# A minibinder against a DUF1857 family protein

A loop tryptophan with an arginine beside it marks this site on the target, a DUF1857 family protein from Alcaligenaceae. The site also takes in phenylalanine-bearing loops, several strands and an alanine-rich helix face.

Target sequence: MQINDPRVPLIQPLTRMDIWHGLVLRAHHPTEFIMGLESCVIETQEEQSGQTLLTRVLDFGPFQVHDRVTLTPMHEVRVLAPATDRWPRSEATVTVEEPEEGAIFLRFTYELDLADDSDDMDETTVEIRKQAYVAADLDTVKRIREIAAIRKAH

The starting binder has 83 residues and four helices: GETPFEYIVNFLAETDDPDEAEEEILIHLLSANGSQAAVVVKLLIKPLEKLYKNGSEDFSKEELEKAIKRAKEVLESMEKRNQ

Modelled complex:
Amino acid sequence: MQINDPRVPLIQPLTRMDIWHGLVLRAHHPTEFIMGLESCVIETQEEQSGQTLLTRVLDFGPFQVHDRVTLTPMHEVRVLAPATDRWPRSEATVTVEEPEEGAIFLRFTYELDLADDSDDMDETTVEIRKQAYVAADLDTVKRIREIAAIRKAH
Amino acid sequence: GETPFEYIVNFLAETDDPDEAEEEILIHLLSANGSQAAVVVKLLIKPLEKLYKNGSEDFSKEELEKAIKRAKEVLESMEKRNQ
Repeated sequence: MQINDPRVPLIQPLTRMDIWHGLVLRAHHPTEFIMGLESCVIETQEEQSGQTLLTRVLDFGPFQVHDRVTLTPMHEVRVLAPATDRWPRSEATVTVEEPEEGAIFLRFTYELDLADDSDDMDETTVEIRKQAYVAADLDTVKRIREIAAIRKAH
Repeated sequence: GETPFEYIVNFLAETDDPDEAEEEILIHLLSANGSQAAVVVKLLIKPLEKLYKNGSEDFSKEELEKAIKRAKEVLESMEKRNQ
């Protein structure tokens, strides 16, 4: 997803710092980004090899998810939810790419380790999952733009 | 075997507990890392309603009615938590 287009001057551009600030807020305060999430507790925060490592408890109400976040400054957020008896292992990654100066893209990658036969899933399940990922990506970008706009207004 | 969609429909038709229904939908349709949970439930309801209207070889109308009702209850619960 492209964030800045220098050929469209009426769109207020976001800096890499604006984008990174929003991604850091999402990692620490995901209730502001994820509908249905009631609370998030950061259990631990460590710095290792130029990265920030978080462990989190996400409370959706009926259930909780425990995950691990790796923040690589100005470059990437990786979220890993280990497998449990009920939950398959999953991973989500947001990478900031700038193939040309001023042309910033966010790459969203999702992996879900289903037990087996994920390639045999019906068309309905595949389409639902794809549309949900697209909606999540668009909401993340929208919230980043809103946060940046608020900061610039003050 | 049974697809994730078939499993979810059967589960929703048999459960009386909307909290169990919410968790089961999200386990099978959404990444546990916090994707758009309510959007997933909304996107599930449309194909259920389409099957109910057109008929299904795999599910009775009664099963589909129960599944649709449960999915809508889950969505209402999620929306109330965000207001």

All structures and effects here are computed, and none has been confirmed by experiment. Each round mutates the parent, meaning the best binder so far.

## The arginine loop and the start of helix 3

Round 1 makes E23T and E24P in helix 2, and predicted binding is much weaker. In the parent, both glutamates form salt bridges with target Arg86, and Glu23 also rests on target Phe63. The variant cannot be placed reliably. Lost charge and a helix-breaking proline are both plausible causes.

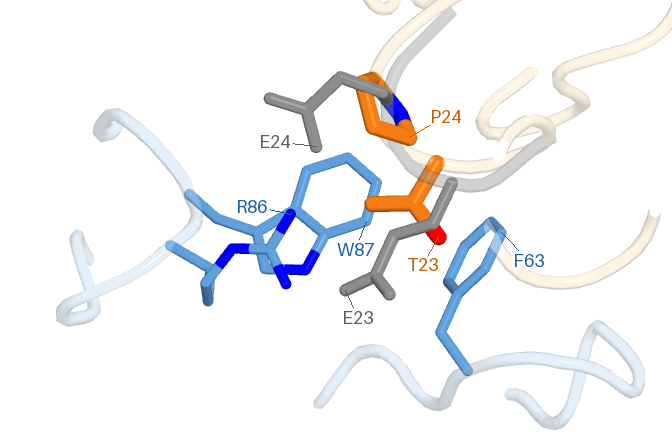
E23T and E24P overlaid on the parent's pose near target Phe63, Arg86 and Trp87, with old side chains gray, new ones orange and target residues blue. Throughout, dashed lines are the polar contacts of just the one model drawn; the text follows the consensus of the predictions, so the two can differ.

In round 2, G34L and Q36W in helix 3 are expected to hurt. Gly34 only grazes target Ile34 and Phe60, whereas leucine reaches target Phe63, Val65 and Trp87. Trp36 stays on target Ala136, as the glutamine does, but binder Val39 leaves target Ala135. The added bulk may shift the helix.

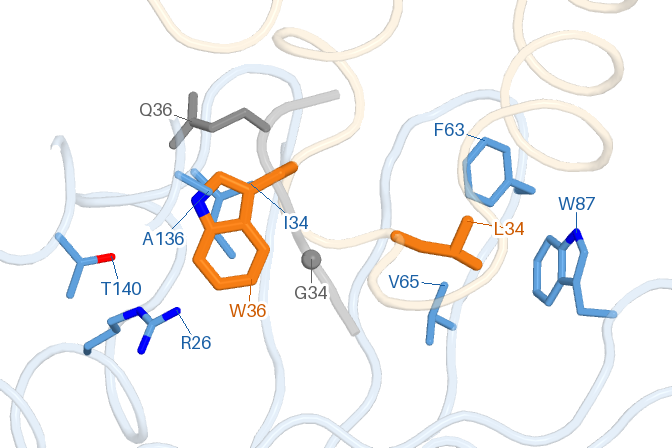
G34L and Q36W, with target Phe63, Val65, Trp87 and Ala136.

## Helix 2 and its neighbours

S31G, in the loop after helix 2, is predicted to strengthen binding in round 3. Neither serine nor glycine makes much contact. However, binder Asn33 gains hydrogen bonds to the backbone of target Val79 and Ser90, and binder Phe5 reaches target Ile128, while binder Gln36 leaves target Ala136. Glycine probably lets the loop settle more comfortably. This variant becomes the parent.

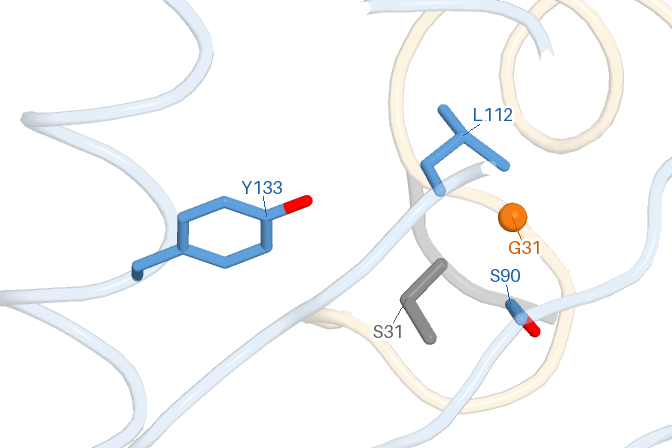
S31G beside target Ser90, Leu112 and Tyr133.

Round 4 trims helix 2 with L26A, and predicted binding is essentially unchanged. Alanine touches target Phe63 and Trp87 just as leucine does, so the longer side chain seems dispensable. Binder Asn33 loses its new hydrogen bonds, while binder Glu22 and Arg81 pick up packing elsewhere. The parent stays.

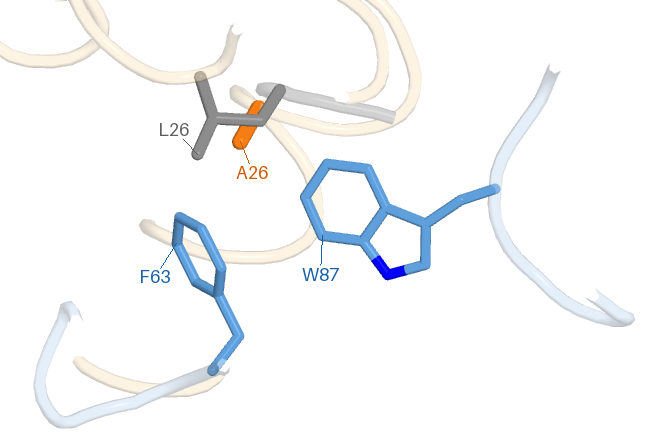
L26A against target Phe63 and Trp87.

Round 5 combines D19V, E24P and L26R in helix 2 with L44P in helix 3, and the modelled interaction gets far weaker. In the parent, Asp19 lies on target Pro62, Glu24 pairs with target Arg86, Leu26 meets the target's aromatics, and Leu44 skims target Ile128. No dependable pose emerges, perhaps because the prolines disrupt both helices.

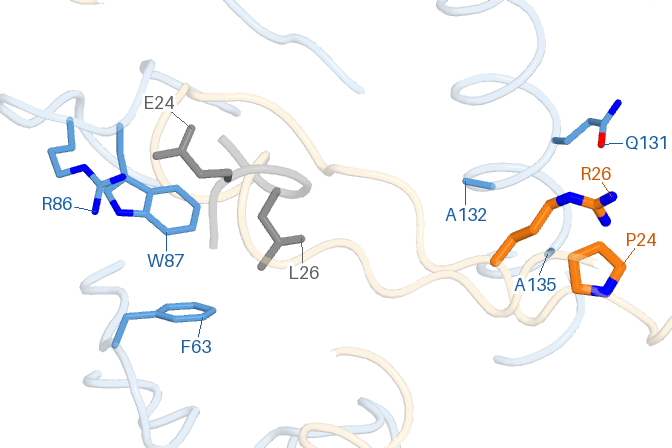
L26R and E24P overlaid on the parent's pose, with target Phe63, Arg86 and Trp87.

D19T, E22Q, G34E and E79N, in round 6, are predicted to destabilize the complex greatly. In helix 2, Thr19 keeps target Pro62, and Gln22 shifts there from target Phe63. Glu34 forms new salt bridges with target Arg26 and Arg56. In helix 4, Asn79 nearly loses target Met35, and Arg81 gives up its hydrogen bonds to the target backbone. The new charge pairs may come at the cost of the surrounding fit.

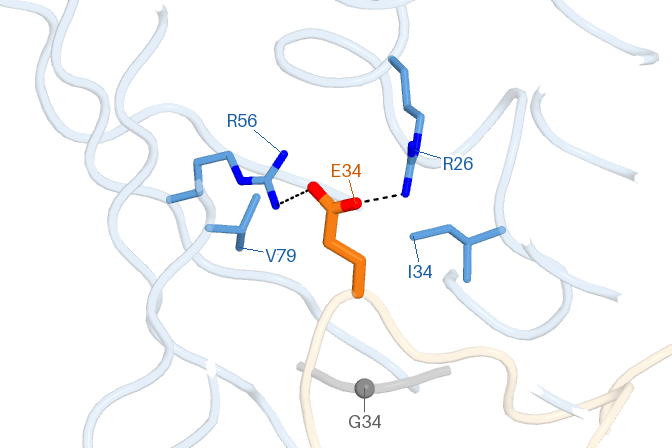
G34E with the parent overlaid on the new pose, near target Arg26, Arg56 and Val79.

Round 7 tests E23F alone, and predicted binding is much weaker. The ring lies against target Phe63, Arg86 and Trp87 but cannot replace the glutamate's salt bridge. Binder Glu24 and Ile27 also lose hold of target Arg86. Despite the aromatic surroundings, an acid seems necessary here to position that arginine.

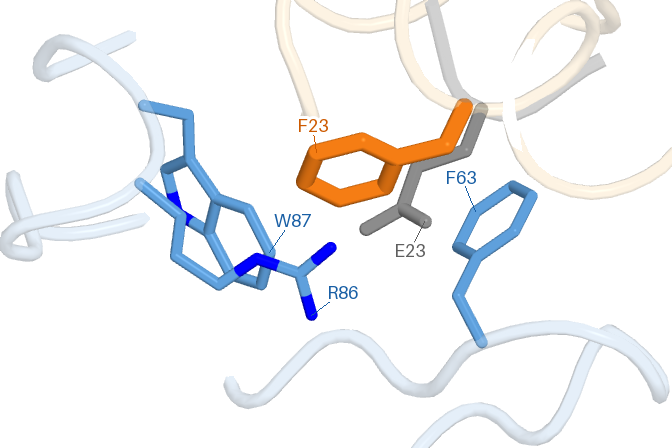
E23F among target Phe63, Arg86 and Trp87.

## The outer helices and the central loop

With E22D, L26E, A32G and R81K in round 8, the modelled interaction gets much weaker. The parent's Glu22 and Leu26 lean on target Phe63, and its loop residue Ala32 nestles against target Val65 and Trp87. Its Arg81 pairs with target Glu38 and bonds to the backbone of target Gly36 and Phe60. The variant's placement is uncertain, so contacts cannot apportion the blame.

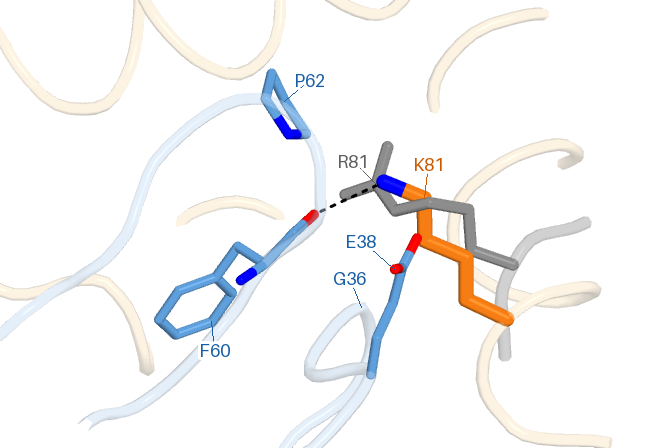
R81K with target Gly36, Glu38, Phe60 and Pro62.

Round 9 brings F5S, S35T, A38L and M78L, which are expected to hurt badly. In the parent, Phe5 of helix 1 covers target Thr124 and Ile128. On helix 3, Ser35 meets target Ala132 and Tyr133, and Ala38 meets target Met35, which Met78 of helix 4 just brushes. The variant finds no convincing pose; losing the ring or crowding position 38 could explain it.

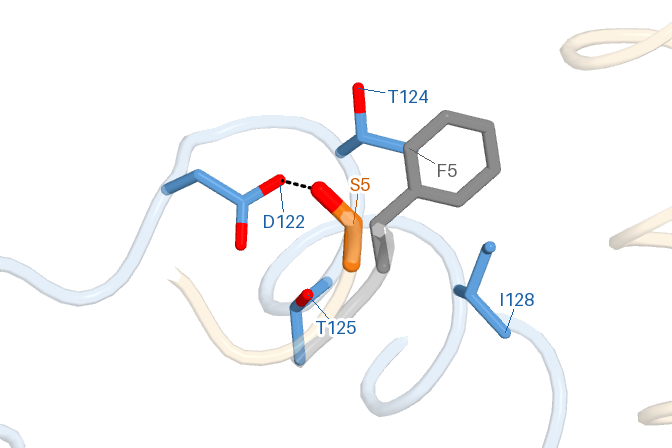
F5S beside target Asp122, Thr124, Thr125 and Ile128.

## Helix 3 along the target helix

Q36A and V39F, in round 10, are predicted to strengthen binding greatly. Val39 touches only target Ala132, whereas phenylalanine extends across target Ala132, Ala135, Ala136 and Asp139. Position 36 trades a hydrogen bond to the backbone of target Phe33 and contact with target Ile34 for packing on target Ala132 and Tyr133. Binder Val40 also closes in. The target's alanines probably leave room for a ring, while the smaller Ala36 lets the helices approach. Their shares cannot be separated, and both carry forward.

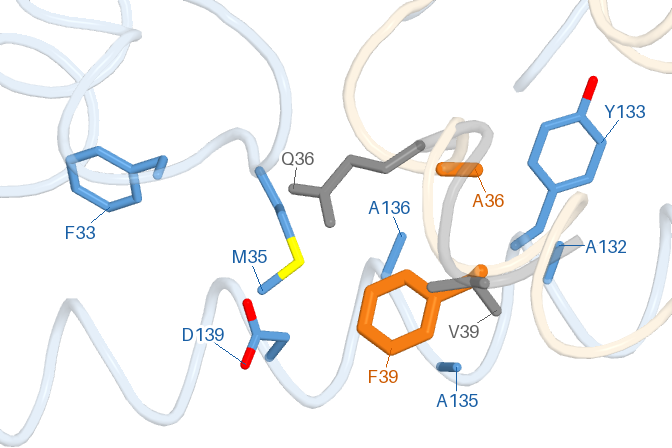
V39F and Q36A along target Ala132, Tyr133, Ala135, Ala136 and Asp139.

Round 11 joins L26A to G34V, A37L and P47R in helix 3, and the modelled interaction gets stronger. Ala26 keeps its aromatic contacts. Val34 settles on target Phe60, and Leu37 on target Phe60 and Phe63, where glycine and alanine offered little. Arg47 reaches target Thr124, whereas proline only skims target Ile128. Since L26A alone is neutral in round 4, the gain likely lies in helix 3. All four mutations enter the parent.

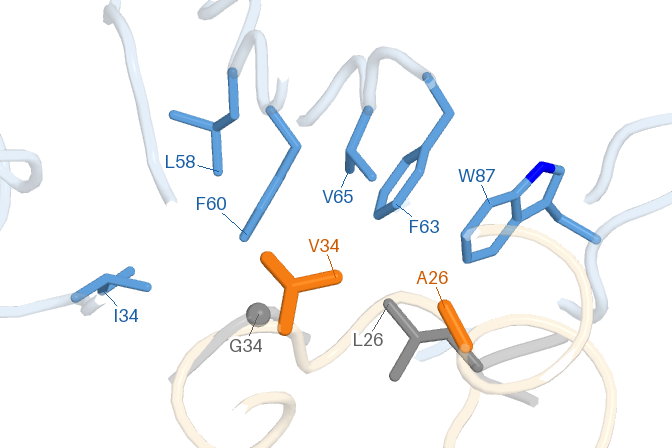
L26A and G34V near target Phe60, Phe63, Val65 and Trp87.

## Helix 4 and the end of helix 2

In round 12, R81K and N82R leave predicted binding about the same. Lys81 retains the salt bridge to target Glu38 and the bond to the backbone of target Phe60, and Arg82 stays on target Met35. Both positions lose their hydrogen bonds to target Gly36, apparently at little cost. Neither mutation is kept.

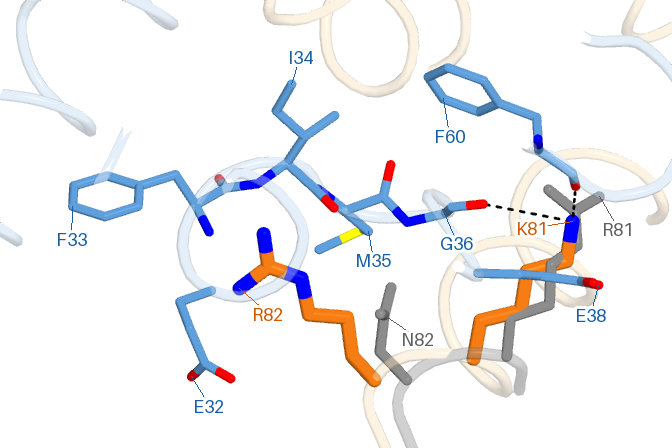
R81K and N82R with target Met35, Gly36, Glu38 and Phe60.

L29M, in round 13, is expected neither to help nor to hurt. Near the end of helix 2, methionine keeps leucine's contacts with target Thr125 and Arg129 and adds target Ile128, which binder Phe5 loses. That looks like an even trade, and the parent stands.

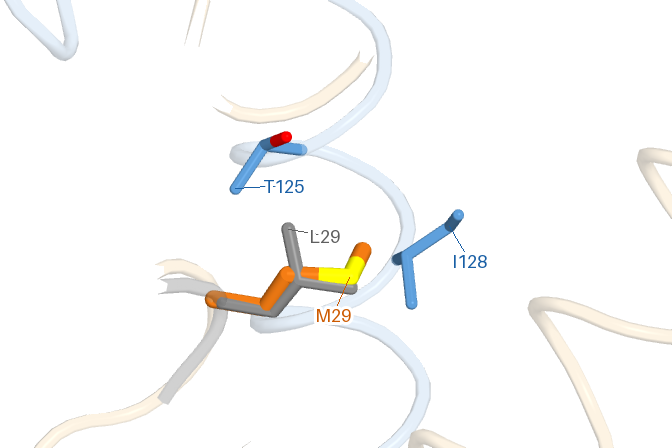
L29M beside target Thr125 and Ile128.

## Around the target's loops

Round 14 makes G1S and E23V, and predicted binding is far weaker. At the binder's otherwise free tip, Ser1 merely brushes target Asp119. Val23 still touches target Phe63, but neither it nor binder Glu24 bridges to target Arg86, and binder Phe5 loses its backbone bond to target Thr125. The echo of round 7 points to the missing acid.

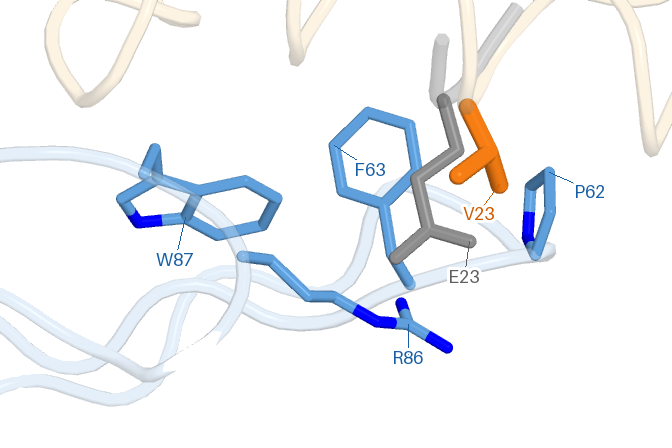
E23V with target Pro62, Phe63, Arg86 and Trp87.

With S35E in round 15, the modelled interaction holds steady. Either side chain rests on target Ile34 from helix 3, and glutamate gains no salt bridge. Binder Asn33 loses a bond to the backbone of target Glu91, seemingly without penalty. The parent keeps serine.

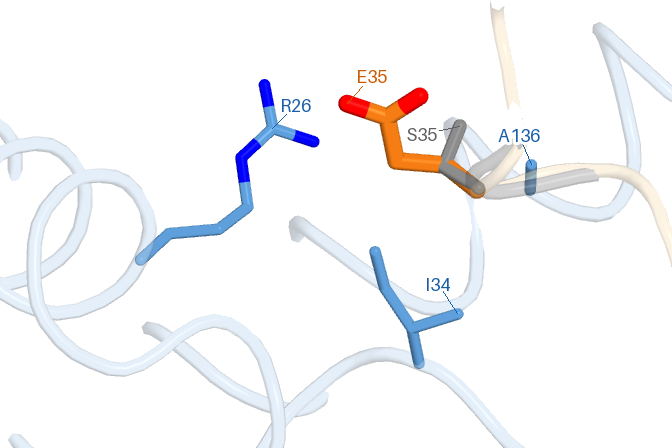
S35E near target Arg26, Ile34 and Ala136.

E23W and A32V, in round 16, are predicted to destabilize the complex severely. Tryptophan removes the acid facing target Arg86, and valine adds bulk where alanine fits against target Val65 and Trp87. With no trustworthy pose, either could be responsible.

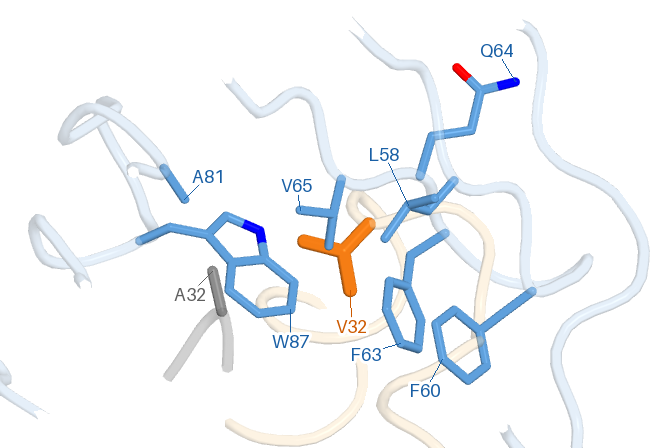
A32V overlaid on the parent's pose, with target Phe60, Phe63, Val65 and Trp87.

## The whole interface

The best design comes from round 11 and carries L26A, S31G, G34V, Q36A, A37L, V39F and P47R. Its predicted binding is much stronger than the starting binder's, and its interface is modelled with confidence.

Its sequence: GETPFEYIVNFLAETDDPDEAEEEIAIHLLGANVSALAFVVKLLIKRLEKLYKNGSEDFSKEELEKAIKRAKEVLESMEKRNQ

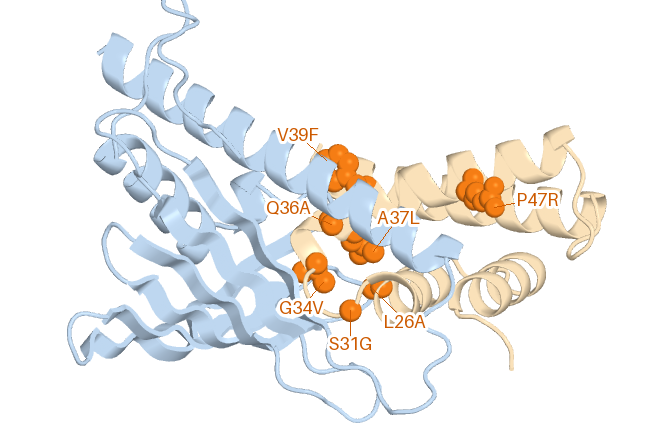
The final complex, with the target pale blue, the binder pale orange and side chains that differ from the start as orange spheres.

The predictions favor a binder with glutamates at 23 and 24 facing target Arg86, the evidence being clearest for 23. On helix 3 they favor an aromatic at 39 together with a small residue at 36 against the target's alanine-rich helix. They also favor a set that puts aliphatic side chains at 34 and 37 beside target Phe60. The connecting loop does best with glycine at 31.

Binder Phe5, Ala32 and a positive charge at 81 supply further contacts, though their importance is never tested alone. Alanine at 26, methionine at 29 and glutamate at 35 are tolerated. The predictions argue against replacing the acid at 23 with a hydrophobic residue. Less certainly, since these come in combinations, they disfavor new prolines within the helices, an acid at 34, and bulky residues at both 34 and 36.